# Designing a minibinder against RecO

The target is RecO, a DNA repair protein from Eubacteriales; the sequence used may cover just one domain.

Target sequence: MPYVKARGIVVREVKVGDYDKILTVVTEEFGKISVSARGVRRGGNRYSAGTQIFSYCDWVLYKGKNTYVLNSCEIISSFYEIRQDMTLLAYAAHMLRLLNDATYENQPAKDLITVFLYALRALLNKRRTPSLVARAFALKTIQMMGFVPHVSGCCVCGTKEINDIYFNFRHCGFVCEKCNTTPDDALRVKTGAAKAIIYVLCAEPAKVFDFELAPEVLKNFEDIVDRYVDDRLEKEYSKMDFLQEI

Starting binder, 69 residues: MIKFRLITAEEYYEYLEELEDDEGNYLFLVFVATEEEAEKLVKEYRDKGFKAEYEKLKDDYEVRVLLPI

Folding the sequences together gives this model.
């Protein structure tokens, strides 16, 4: 075949010369790929909008040795409205960085892309708390990377009947009060936060963001998710509040 | 002493599916800290014509709302 088809979202773009770009595209079919997009920075080029960060497109590509070459793209969703709100843009950019870091070549990514697209739609829904959306996305992403926390019973003794729930960051899951012998390794989990964690882990991609948390429950959920994600990735992805640095 | 029974993610998902109706509505969950918050929220959704209820948990309250897509 002279070309291949893919569906995916632009996670990175780099300008090359006067008129060209190199894109990083996370695709449903081929995972993360590099795409050479010639002429797309010329005024009036019909692919200029589709070759921007956040654009979710159907792609027609020629496969080269190490890079794909753009033949055409058709925009499914551009998410242009996110760029008009600095707070939403900051959260969306943070989630996009995580999507980029969580995907690899030859590792199909349809479910994670679907979760990301629903996360962006949740951000655009003015009734959603953006910081919750970002943490739910981070938790779902780390699950899909294979770092599934143990939440079906105590990690140590296996009991499902727990008076006070702790999330233990060494055991990577829930522990009961009797087994919480190293409190520096753990945080107490409010019952609502525990249910929210379980909900995110079990939810279909389209339903991940169909919940909300009042501030006290949200704080507890965020503290647990932020530390868990940072520990698993050995990076500081939890600094989503860096907006105040400006 | 009130205890919380942990369930598997699969068991919780099955429970949530039983709460969704067959009429094209989806389940929306809200976890709030106080009964006053839960009661206010349930009243607000019911005043808008939606089915809503809440359940007391050990630390907080689970509000369940059926919303149209």
């Amino acid at each position: 075949m002279p070309y291949v088809k893919a569906r995916g979202i632009v996670v990175r773009e780099v300008k090359v010369g006067d008129y060209d770009k190199i894109l990083t595209v996370v695709t449903e079919e081929f995972g993360k790929i590099s795409v050479s997009a010639r002429g797309v920075r010329r005024g009036g080029n019909r692919y200029s909008a589709g070759t921007q960060i956040f654009s979710y497109c159907d792609w027609v590509l020629y496969k080269g040795k190490n890079t794909y070459v753009l033949n055409s793209c058709e925009i499914i969703s551009s998410f242009y409205e996110i760029r008009q709100d600095m707070t939403l843009l900051a959260y969306a950019a943070h989630m996009l960085r995580l999507l980029n870091d969580a995907t690899y070549e030859n590792q199909p990514a349809k479910d994670l892309i679907t979760v990301f697209l629903y996360a962006l739609r949740a951000l655009l829904n003015k009734r959603r708390t953006p910081s919750l959306v970002a943490r739910a996305f981070a938790l779902k992403t780390i699950q899909m990377m294979g770092f599934v926390p143990h939440v079906s019973g105590c990690c140590v003794c296996g009991t499902k009947e727990i008076n006070d729930i702790y999330f233990n960051f060494r055991h990577c899951g829930f522990v009961c009060e009797k087994c919480n012998t190293t409190p520096d390794d753990a945080l107490r989990v409010k019952t609502g936060a525990a249910k929210a964690i379980i909900y995110v882990l079990c939810a279909e991609p389209a339903k991940v963001f169909d919940f909300e948390l009042a501030p006290e429950v949200l704080k507890n959920f965020e503290d647990i998710v932020d530390r868990y994600v940072d520990d698993r990735l050995e990076k500081e992805y939890s600094k989503m509040d860096f907006l105040q640095e400006i | 002493m009130i205890k919380f029974r942990l369930i598997t993610a699969e068991e919780y998902y099955e429970y949530l599916e039983e709460l969704e109706d067959d009429e094209g509505n989806y389940l929306f969950l809200v976890f709030v800290a106080t009964e006053e918050e839960a009661e206010k929220l349930v009243k607000e959704y019911r005043d808008k014509g939606f089915k809503a209820e809440y359940e007391k948990l050990k630390d907080d309250y689970e509000v369940r709302v059926l919303l149209p897509i």

The site centres on RecO's helix around K195 and Y199, flanked by strands and loops near I162 and E212. Every structure and outcome here is computed from models of the complex rather than measured. Each variant is compared with the template, the best design so far, and substitutions always refer to the binder.

## Y26R/F31L

What happens with arginine and leucine replacing aromatics in the first strand?

Result: Computed binding goes down. R26 trades packing against RecO's D210 for a salt bridge. L31 keeps its backbone hydrogen bonds but loses the ring's contact with RecO's K195, so the smaller side chain may underfill this spot.

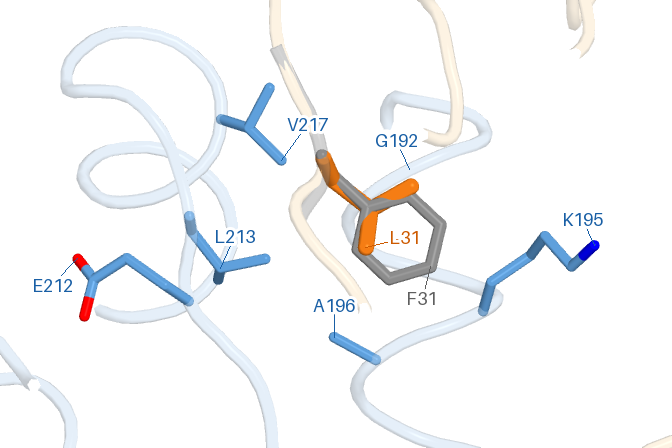
F31L near RecO's G192, K195 and L213, with the old side chain gray, the new one orange and target residues blue. Here and below, any dashes link polar atoms that lie close in one sampled model; the text counts only contacts that most of the models share.

## Y13L/L57M/E62T

How does a change spanning the first helix and two strands fare?

Result: This is a far poorer predicted binder, with no reliable placement. In the template, Y13 touches RecO's C202 and E204, L57 touches T191 and K195, and E62 pairs with K195. Threonine cannot keep that salt bridge, though any of the substitutions could be responsible.

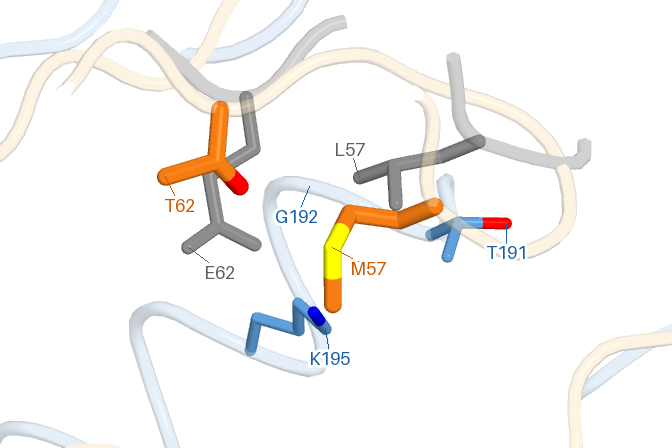
L57M/E62T laid onto the earlier design's pose, near RecO's T191, G192 and K195.

## K3S/Y13K/D59E

What about serine and glutamate in loops, with lysine in the first helix?

Result: The predicted effect is positive. K13 still touches RecO's C202 and adds a salt bridge to E204. E59 stays paired with RecO's R188 but loses a hydrogen bond to T191, while S3 gives up packing against I162 and N163. The new charge pair may help, but its share is unknown. This variant becomes the template.

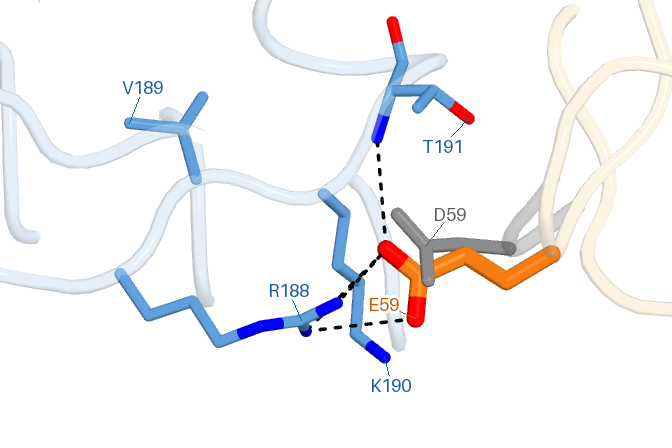
D59E beside RecO's R188, K190 and T191.

## Y12W/F31Y/V32F

What do larger side chains do in the first helix and strand?

Result: Computed binding drops sharply. W12 additionally reaches RecO's C202, Y31 exchanges A196 for V217, and F32 touches A214 as valine did. The contacts hardly explain so large a fall; crowding is one possibility.

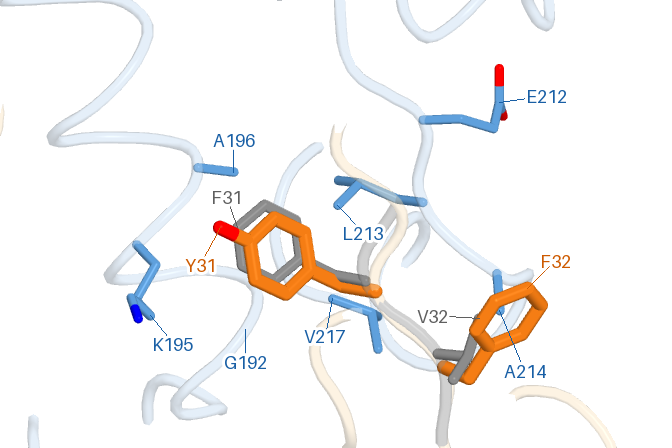
F31Y/V32F near RecO's K195, A196, A214 and V217.

## E20K/E59D

Suppose one loop charge is reversed and position 59 returns to aspartate?

Result: The variant is less likely to bind, by the model. D59 regains its hydrogen bond to RecO's T191 as the binder's D60 loses its own. K20 forfeits the salt bridge with RecO's K207, a plausible cost of putting lysine opposite lysine.

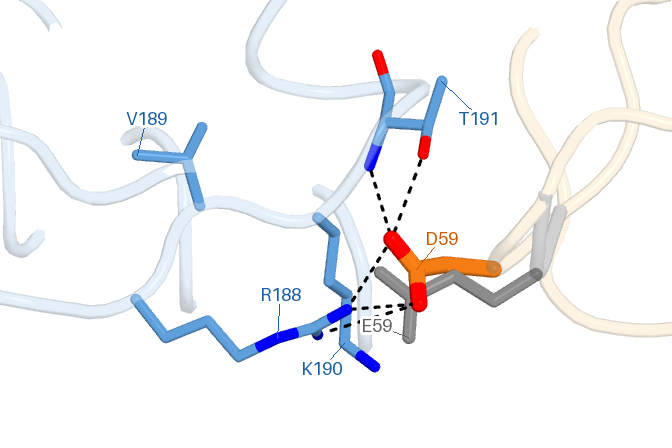
E59D beside RecO's R188, K190 and T191.

## Y12F

What follows from removing a hydroxyl in the first helix?

Result: The predicted effect is negative. F12 keeps tyrosine's packing against RecO's K195, I198 and Y199 and adds C202. This lone substitution suggests that the hydroxyl matters, although the contacts do not show why.

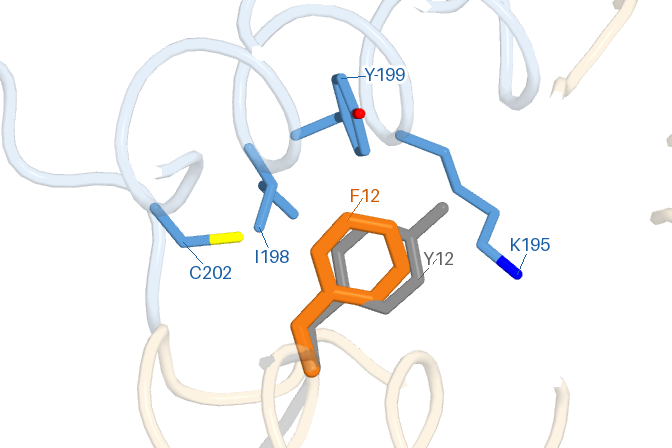
Y12F among RecO's K195, I198, Y199 and C202.

## F28Y/D60E

How about adding a hydroxyl in the first strand and lengthening an acid in the third?

Result: Computed binding falls. Y28 retains RecO's R128, D210 and F211 but loses E212. E60 reaches RecO's K190 and V217, while the binder's E59 now sits near the like-charged D164. Either the lost packing or the shifted loop could be the cost.

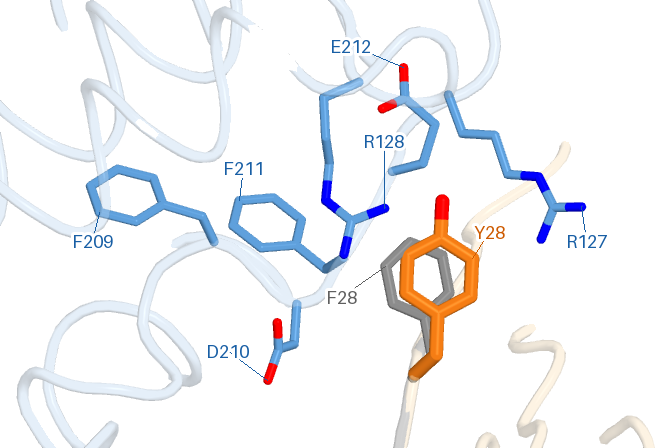
F28Y near RecO's R128, D210, F211 and E212.

## Y12R/E37Y

What if the first helix gains an arginine and the second a tyrosine?

Result: The variant is much less likely to bind, by the model, and finds no dependable pose. E37 only grazes RecO's A214 in the template, so suspicion falls on R12, which would bring positive charge beside RecO's K195 and remove a well-packed ring.

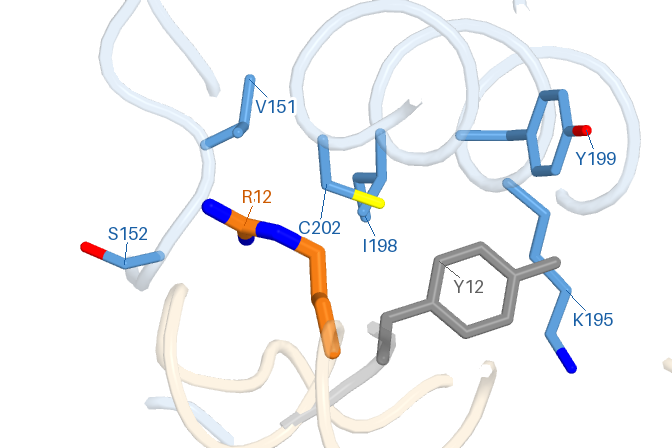
Y12R with RecO's K195, I198 and Y199.

## K58D/D60G

How do aspartate and glycine fare around the turn into the third strand?

Result: The predicted effect is strongly negative, leaving the binder's position uncertain. The template's K58 hydrogen-bonds to RecO's N163 and pairs with D164, while D60 hydrogen-bonds to T191 and G192. Aspartate at 58 would probably repel D164, and glycine may loosen the turn.

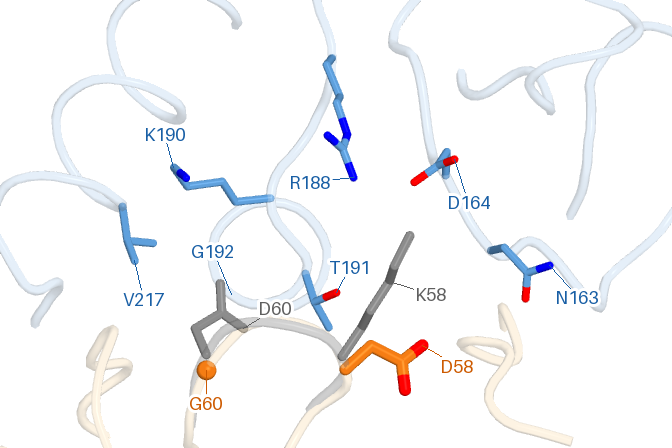
K58D/D60G near RecO's N163, D164, T191 and G192.

## Y26H/F31Q/D60N

What comes of placing histidine and amides in the strands?

Result: Computed binding goes far down, and no trustworthy complex emerges. The template's Y26 rests on RecO's D210, F31 on G192, K195, A196 and L213, and D60 on T191. Polar glutamine seems ill suited to the ring's largely nonpolar seat, but it is not tested alone.

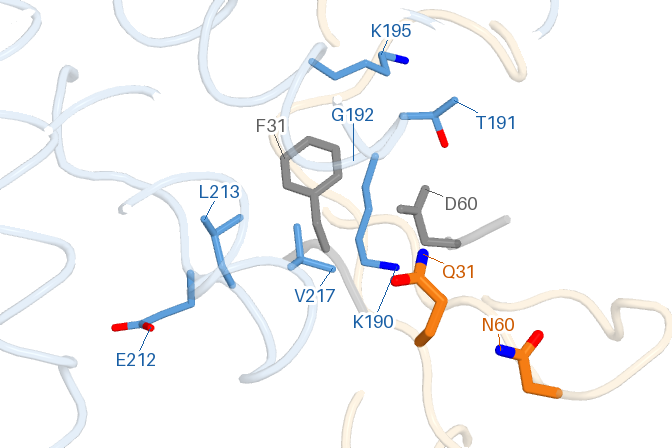
F31Q/D60N laid onto the earlier design's pose, near RecO's T191, G192, K195 and L213.

## I2K/F4W

What do lysine and tryptophan do near the N terminus?

Result: Computed binding is essentially unchanged. K2, like isoleucine, only brushes RecO's N163. W4 preserves the backbone hydrogen bond to RecO's I162 and packing against I165, T191 and K195, suggesting room for either ring. The template stays.

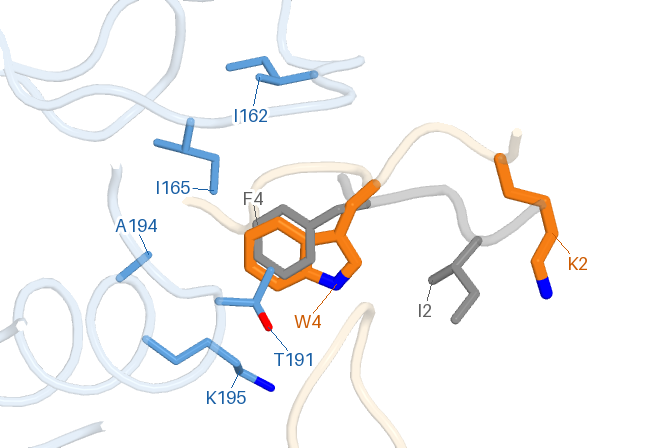
F4W/I2K near RecO's I162, I165, T191 and K195.

## Y26N/F28V

Suppose two rings in the first strand give way to smaller side chains?

Result: This is a poorer predicted binder. N26 replaces packing against RecO's D210 with a hydrogen bond. V28 still touches D210 but loses R128, F211 and E212, presumably because valine cannot span the surface that phenylalanine covers.

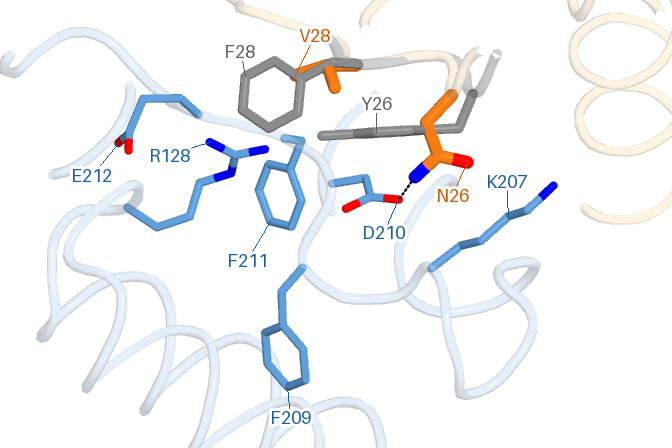
F28V/Y26N near RecO's R128, D210, F211 and E212.

## L57I

What does moving a side-chain branch do in the second strand?

Result: Computed binding goes up. I57 keeps leucine's packing against RecO's T191 and K195 and adds a backbone hydrogen bond to T191. The binder's E59 and D60 gain salt bridges to RecO's K190, although some nearby hydrogen bonds disappear. Isoleucine favors strand geometry and may reposition the turn. It joins the template.

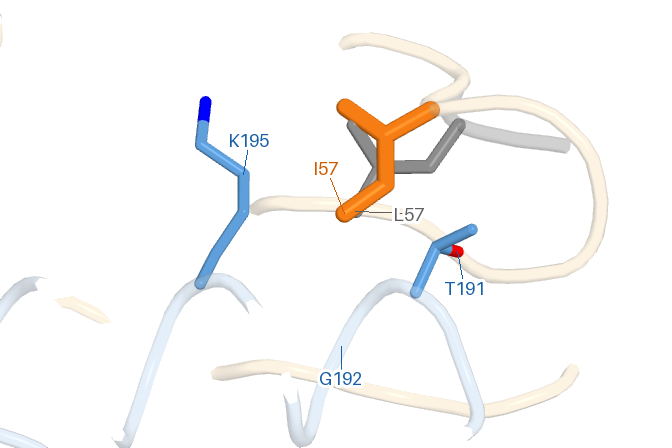
L57I beside RecO's T191, G192 and K195.

## K13N

How does a neutral amide compare with lysine in the first helix?

Result: The predicted effect is neutral. N13 loses the salt bridge to RecO's E204 but hydrogen-bonds to the backbone of C202. One polar interaction apparently compensates for the other, so the charge pair looks optional. K13 is retained.

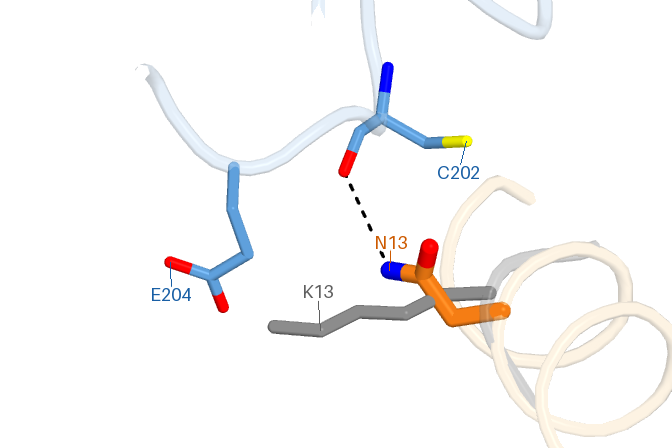
K13N beside RecO's C202 and E204.

## I7M/A9P

What about proline at the start of the first helix, with methionine just before it?

Result: This is a better predicted binder. Alanine packs only against RecO's C202, whereas P9 also reaches V151 and I198. M7 remains marginal, like isoleucine. Proline suits a helix's first turn and may fill this hydrophobic patch, though the pair is not separated. Both enter the template.

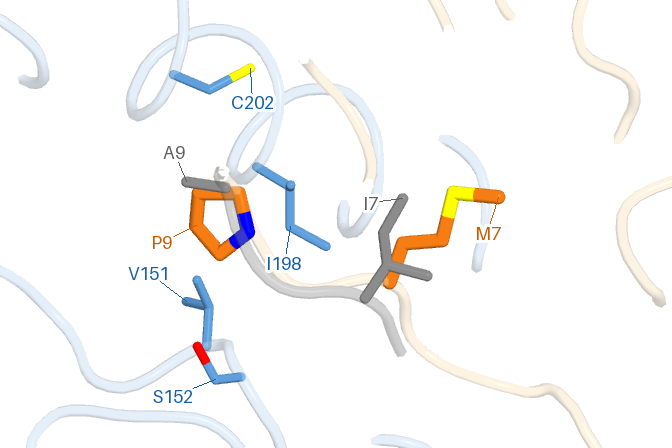
A9P/I7M near RecO's V151, S152, I198 and C202.

## F28K/F31Y

How do lysine and tyrosine fare in place of the first strand's phenylalanines?

Result: The variant is less likely to bind, by the model. K28 loses the ring's packing and sits near RecO's like-charged R128, while Y31 loses A196. The binder's L29 also drops its backbone hydrogen bond to RecO's D210, suggesting looser strand pairing.

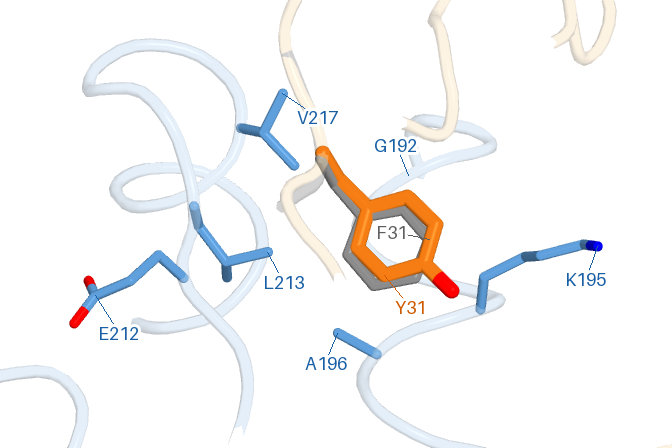
F31Y near RecO's G192, K195, A196 and L213.

## T8S/Y26F

What happens on trimming a loop methyl and a strand hydroxyl?

Result: Computed binding holds about level. S8 still touches RecO's S152 and F26 still rests on D210, so neither trimmed group appears important. The template is kept.

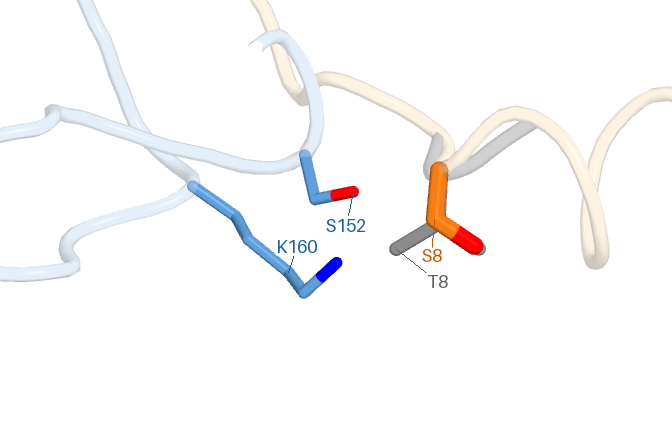
T8S near RecO's S152 and K160.

## The final design

The best design carries K3S/I7M/A9P/Y13K/L57I/D59E. It is a far better predicted binder than the start, with a confidently modelled interface.

Final sequence: MISFRLMTPEEYKEYLEELEDDEGNYLFLVFVATEEEAEKLVKEYRDKGFKAEYEKIKEDYEVRVLLPI

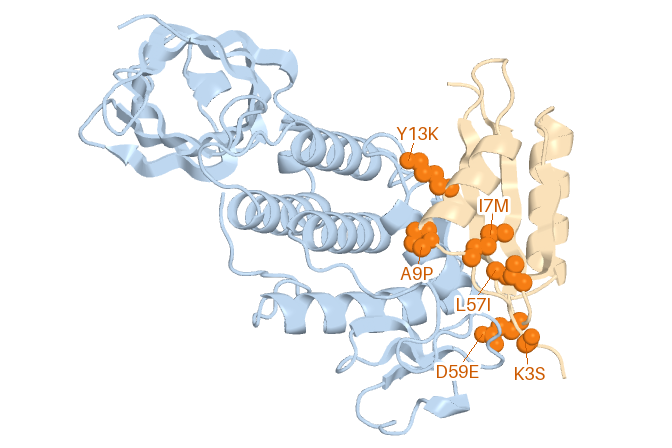
The final complex, with RecO pale blue, the binder pale orange and side chains that differ from the start as orange spheres.

## What RecO wants from a binder

The predictions favor backbone pairing on both sides of RecO's helix: binder F4 and L6 with target I162 and K160, and binder L29 and F31 with target D210, E212 and A214.

Aromatics carry much of the packing. Tyrosine is preferred at binder position 12, against RecO's K195, I198 and Y199. Phenylalanine is favored at 28 and 31, where every replacement lowers computed binding, though always alongside other substitutions. Position 4 tolerates tryptophan, and 26 phenylalanine. Compact hydrophobic residues suit 9 and 57, as proline and isoleucine, while 13 takes lysine or asparagine.

Around this core, the models favor complementary charges: binder E20 with RecO's K207, K58 with D164, E59 and D60 with K190, and E62 with K195. They argue against reversing these charges, placing positive side chains at 12 or 28, shrinking the rings at 28 and 31, or enlarging 12, 31 and 32 together.